# Mutating a nanobody against a Rokubacteria peptidase domain

Target sequence: MIDLLRDVLAREGACWVREASPSMAPLVRPGDELCLTPVPPARLRAGALVGYRRADRLVVHRVLARRRAFVVTKGDALGDPDSPVAWEDVVGRVVALRTPAGRRVDLAAFPWPLLDRALAVLAVVGARFEPGGPAWKALRAPFHLVARLARGAR

Starting nanobody: QVQLQESGGGLVQAGGSLRLSCAKSGRTYSIIIMGWFRQAPGKEREFVAAIAWNSGSTNYADSVKGRFTILRDKGMNTAYLQMNSLEPEDTAVYYCAADTVFGLREEEFQFWGQGTQVTVSS

The target was a peptidase S24/S26A/S26B/S26C domain-containing protein from unclassified Candidatus Rokubacteria, possibly just one domain of it. The site included its N-terminal M1, a helix spanning D3 to E12, a strand from C15 to E19, and another from R57 to V60. The nanobody's CDR2 faced the helix, while CDR3 lay along the strands and reached M1.

Numbering is sequential along each chain, with no antibody scheme. All structures and binding outcomes here were predicted by computer, not measured.

## A50G, N54Q, S57A and F109V

Introduced together, A50G, N54Q, S57A and F109V were a predicted setback for binding. The smaller side chains at binder positions 50 and 109 no longer packed on target M1. Binder A57 touched target R11 but lacked the hydroxyl that had hydrogen-bonded to target D7. Any of these losses could have mattered.

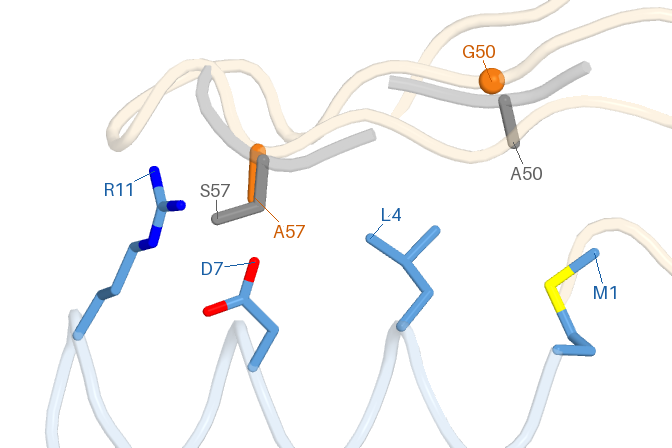
S57A and A50G near target M1, L4, D7 and R11, with old side chains gray, new ones orange and target residues blue. These views use one predicted model apiece and draw its polar contacts as dashes; the text follows the consensus of the predictions, so the two can differ.

## F102I

F102I yielded a binder predicted to grip about as firmly as the best design so far, and it was not kept. This CDR3 residue lost target M1 and L4 but retained L5, C15 and its backbone hydrogen bond with W16. The aromatic ring seemed dispensable.

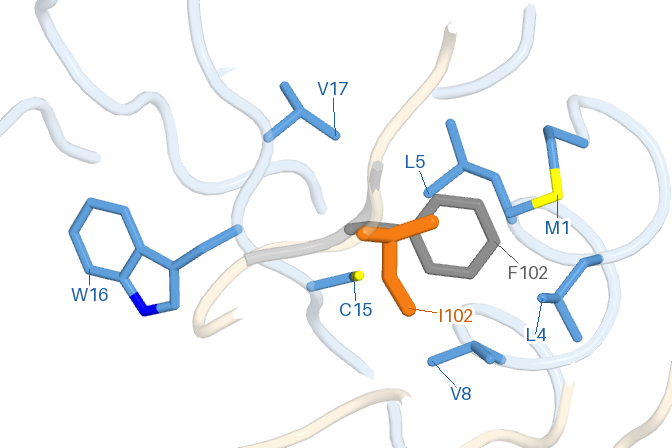
F102I beside target M1, L4, L5, C15 and W16.

## N54D, T100S, F102Y and R105Y

With N54D, T100S, F102Y and R105Y, predicted affinity fell sharply. Binder Y102 traded target M1, L4 and L5 for V8, while Y105 packed on target R57 and hydrogen-bonded to the L58 backbone. Binder D54 put an acid near target E12. No single culprit could be identified.

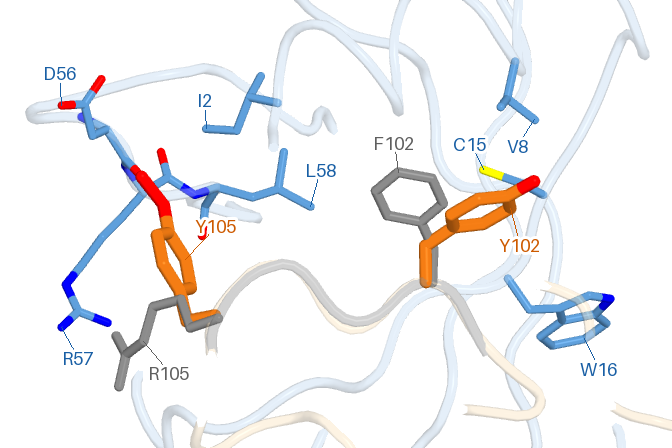
F102Y and R105Y with target V8, C15, W16, R57 and L58.

## A50Y and D99F

A50Y and D99F were a large setback for predicted binding, and no reliable pose emerged. Phenylalanine could not replace binder D99's salt bridge with target R18, and tyrosine may have been too bulky where binder A50 had met target M1.

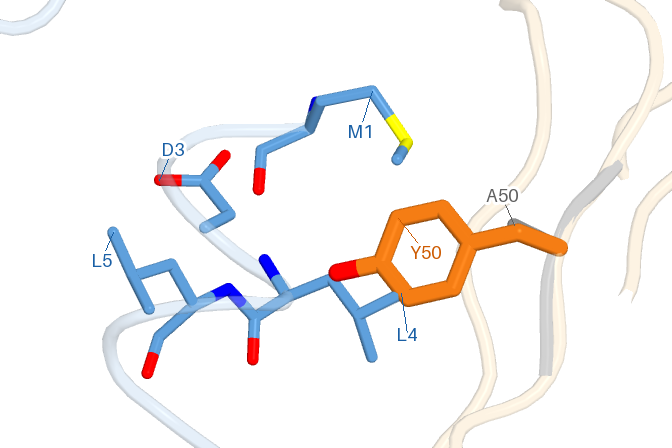
A50Y laid onto the earlier design's pose, near target M1, D3, L4 and L5.

## A52L

A52L gave a binder modelled to grip far less firmly. In CDR2, alanine had only grazed target V8 and E12, whereas leucine packed on L4 and V8. However, the pose shifted, and binder A50 and L104 lost target M1. The added bulk may have displaced better contacts.

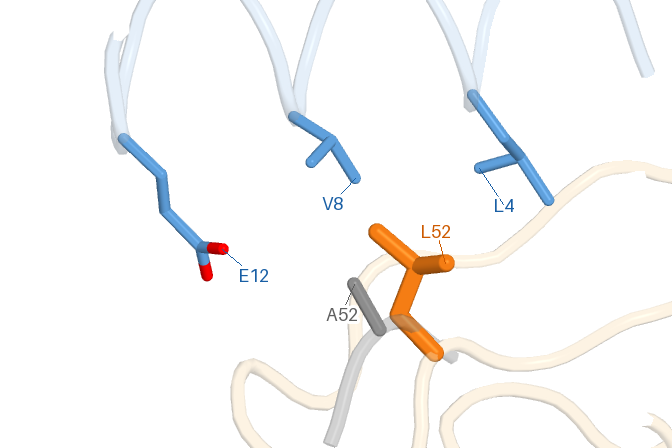
A52L next to target L4, V8 and E12.

## R105E

Through R105E, predicted affinity dropped steeply. Binder R105, in CDR3, had sat near the like-charged target R57, so an acid looked sensible on paper. Instead the nanobody docked differently, with E105 forming salt bridges to target R45 and R117, away from the original site.

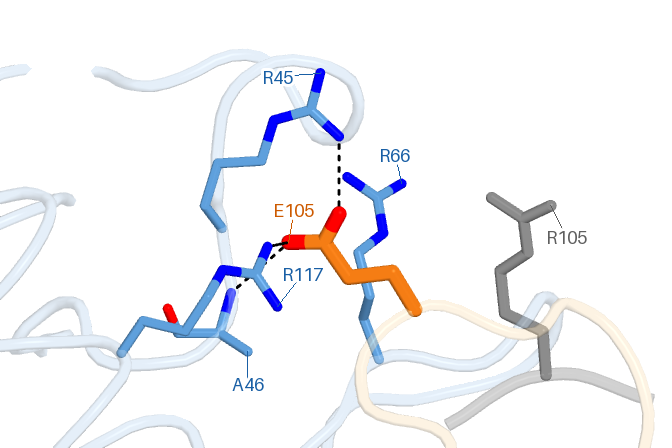
R105E with the old binder laid onto the new pose, near target R45, A46, R66 and R117.

## R105N

R105N was also a major predicted setback, leaving no trustworthy pose. A neutral side chain should have relieved any repulsion from target R57, so the contacts did not explain why arginine fared better.

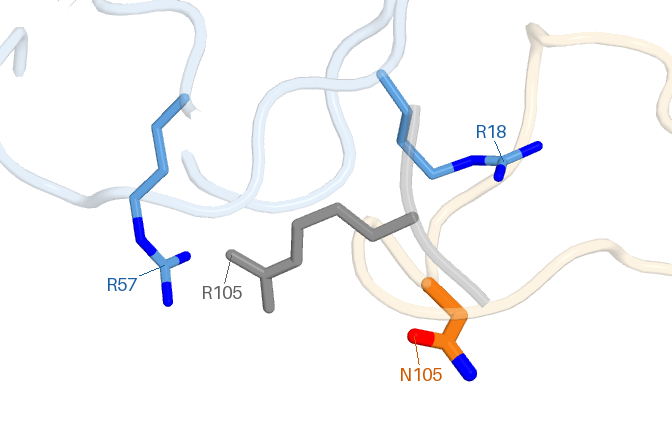
R105N laid onto the earlier design's pose, near target R18 and R57.

## G103P

G103P yielded a binder predicted to grip more firmly, and it became the best design so far. Proline packed on target M1, which glycine had hardly reached, and binder L104 gained target V17. Binder A50, N59 and L104 lost contacts with M1. Proline restricts the backbone, so it may also have steadied CDR3.

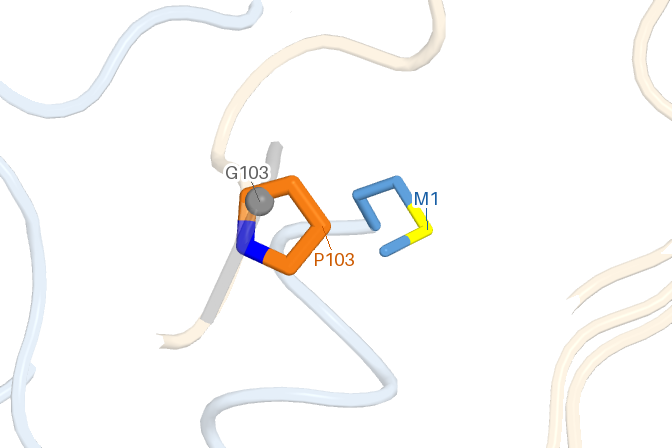
G103P beside target M1.

## A52L and F102I

With A52L and F102I added to the P103 design, predicted affinity fell. Binder L52 reached target L4 and V8, but I102 packed only on target C15, while keeping its backbone bond to W16. Binder S55 lost its hydrogen bonds to target E12.

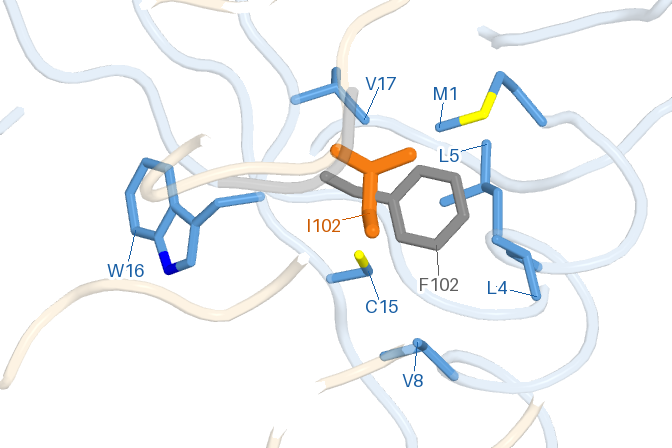
F102I among target M1, L4, L5, C15 and W16.

## A52L with P103 in place

A52L alone was again a predicted setback, though a milder one. Leucine packed on target V8, while binder S55 lost packing and a backbone hydrogen bond with target E12. One helix contact apparently came at the cost of others.

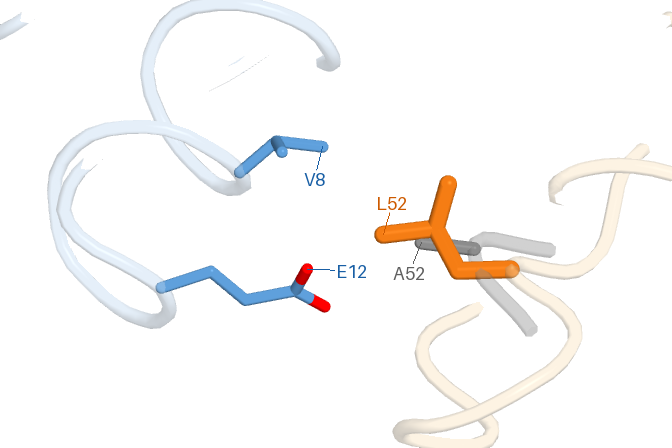
A52L near target V8 and E12.

## A52L, N54R, F102I and E106Y

A52L, N54R, F102I and E106Y produced a binder expected to grip less firmly. Binder L52 covered target L4, D7 and V8, and R54 formed a salt bridge with target E12, but binder S55's bonds to E12 vanished. Binder I102 again had reduced packing, and Y106 met target M1 as glutamate had.

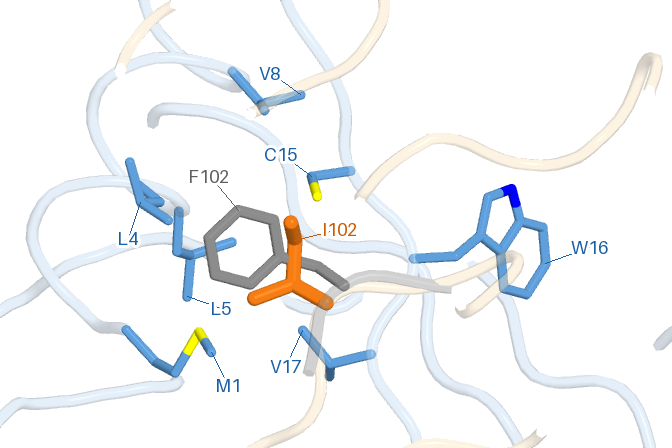
F102I with target M1, L4, L5, C15 and W16.

## N54R

With N54R alone, predicted affinity held roughly steady, and the mutation was not kept. The longer CDR2 side chain packed on target E12, which asparagine had only brushed, but formed no salt bridge.

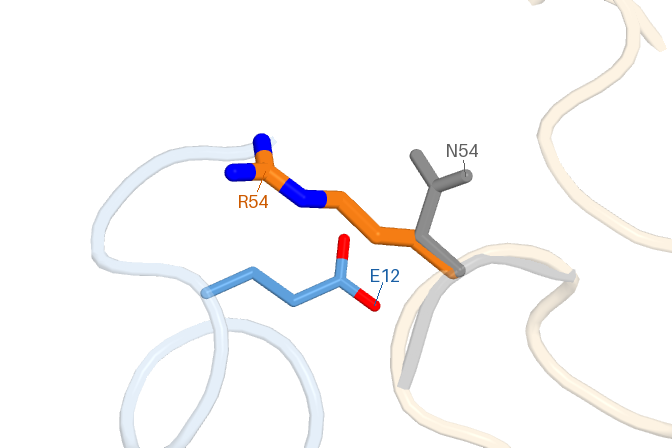
N54R beside target E12.

## I32L, A52L, N54R and L104M

Introduced together, I32L, A52L, N54R and L104M improved predicted binding, and all were carried forward. Binder L104 had packed on target V17 and L58. Flexible methionine also reached R18, E19, V59 and V60, and made a backbone hydrogen bond with L58.

Binder L52 covered target L4, D7 and V8, and R54 formed a salt bridge with target E12 as binder S55 let go of it. Binder L32, in CDR1, made only marginal contact. The broader packing of M104 was a plausible source of the gain, but it was never tested alone.

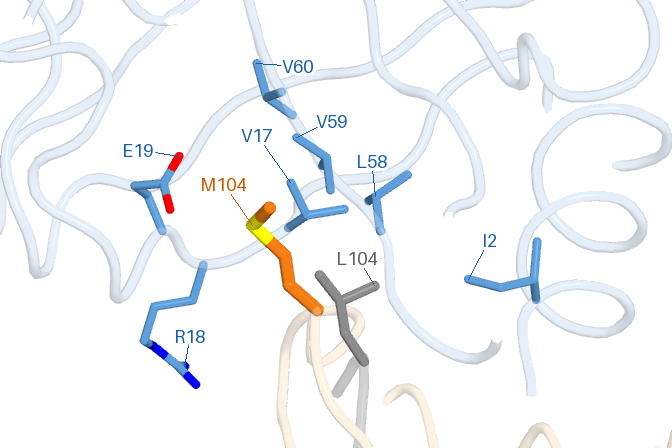
L104M against target V17, R18, E19, L58, V59 and V60.

## R54V

R54V yielded a binder modelled to grip about as firmly as the best design so far, so arginine stayed. Valine lost the salt bridge to target E12 and made no stable contact, suggesting that the bridge contributed little.

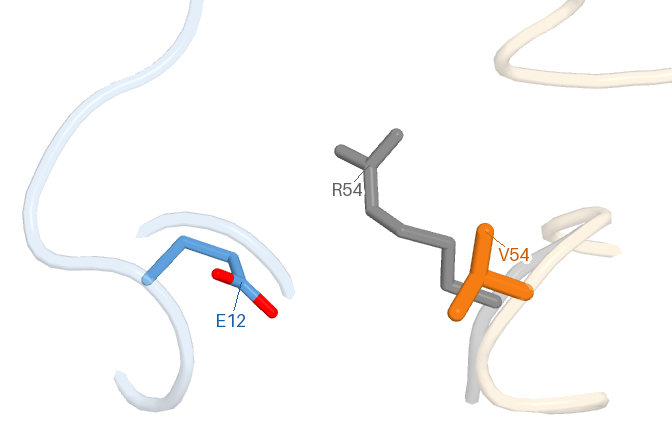
R54V near target E12.

## Y29D and F102I

Through Y29D and F102I, predicted affinity rose, and both were kept. Binder position 29, in CDR1, had no consistent target contact before or after. Binder I102 gave up packing on target M1, L4 and L5, but its backbone now bonded to both W16 and R18. Binder M104 switched its backbone bond from target L58 to R18, and binder R105 moved from packing on target R57 to A20.

Closer backbone pairing with the strand may have helped, though an indirect effect of D29 could not be excluded.

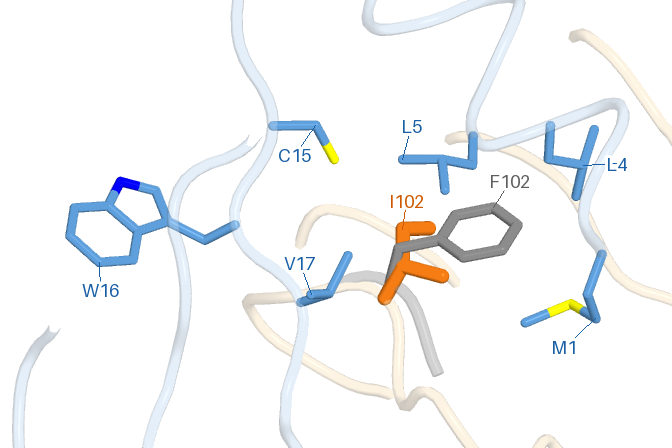
F102I alongside target M1, L4, L5, W16 and V17.

## L52F

L52F was a large predicted setback. The ring still packed on target L4 and V8 but lost D7, and binder S55 lost its hydrogen bond to target D7 and its packing on R11. Phenylalanine was probably too bulky for CDR2 to sit well against the helix.

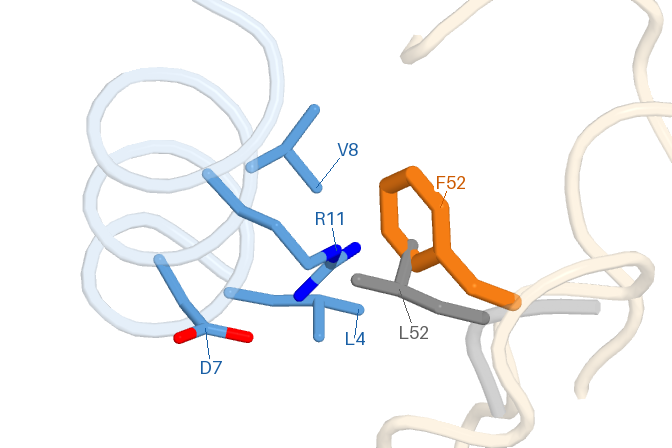
L52F against target L4, D7, V8 and R11.

## N59V and R105E

N59V and R105E gave a binder predicted to grip less firmly, in a different pose. Binder N59, in CDR2, had hydrogen-bonded to the target M1 backbone, which a valine side chain cannot do. V59 instead packed on target F70 and P84, while binder E105 only skimmed target R66.

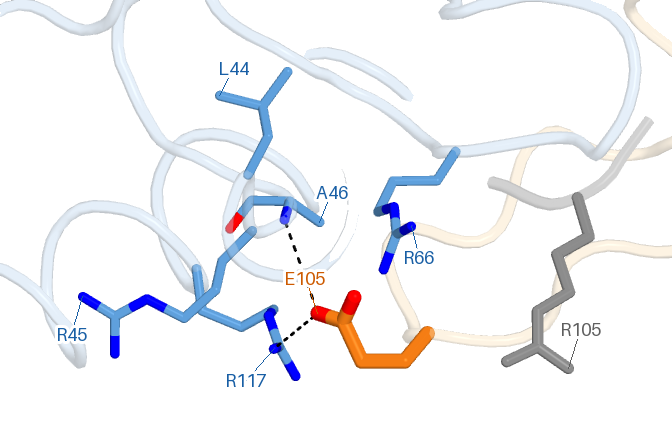
R105E with the old binder laid onto the new pose, near target R45, A46, R66 and R117.

## The best design and what the target wants

The best design carried Y29D, I32L, A52L, N54R, F102I, G103P and L104M. It was predicted to bind far better than the start, with a confidently modelled interface.

Final sequence: QVQLQESGGGLVQAGGSLRLSCAKSGRTDSILIMGWFRQAPGKEREFVAAILWRSGSTNYADSVKGRFTILRDKGMNTAYLQMNSLEPEDTAVYYCAADTVIPMREEEFQFWGQGTQVTVSS

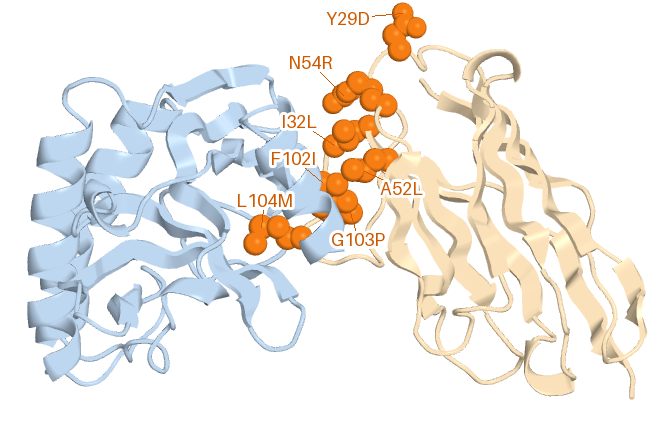
The final complex, with the target pale blue, the binder pale orange and side chains that differ from the start as orange spheres.

The predictions favored a CDR3 that paired with the target's W16 to R18 strand through the backbone of binder positions 102 and 104. Hydrophobic side chains suited this stretch: V101 against the strand, isoleucine or phenylalanine at 102, proline at 103 against target M1, and methionine at 104 reaching target L58 to V60. Binder D99 supplied an acid for target R18.

Along the helix, the favored design used small hydroxyl side chains at binder 55 and 57 for target D7, and asparagine at 59 for the target M1 backbone. Leucine at binder 52 succeeded only alongside I32L, N54R and L104M, while position 54 tolerated quite different side chains.

The predictions argued against an aromatic ring at binder 52, against pairing A50Y with D99F, and against replacing binder R105. Despite that arginine's closeness to target R57, every variant lacking it fared worse.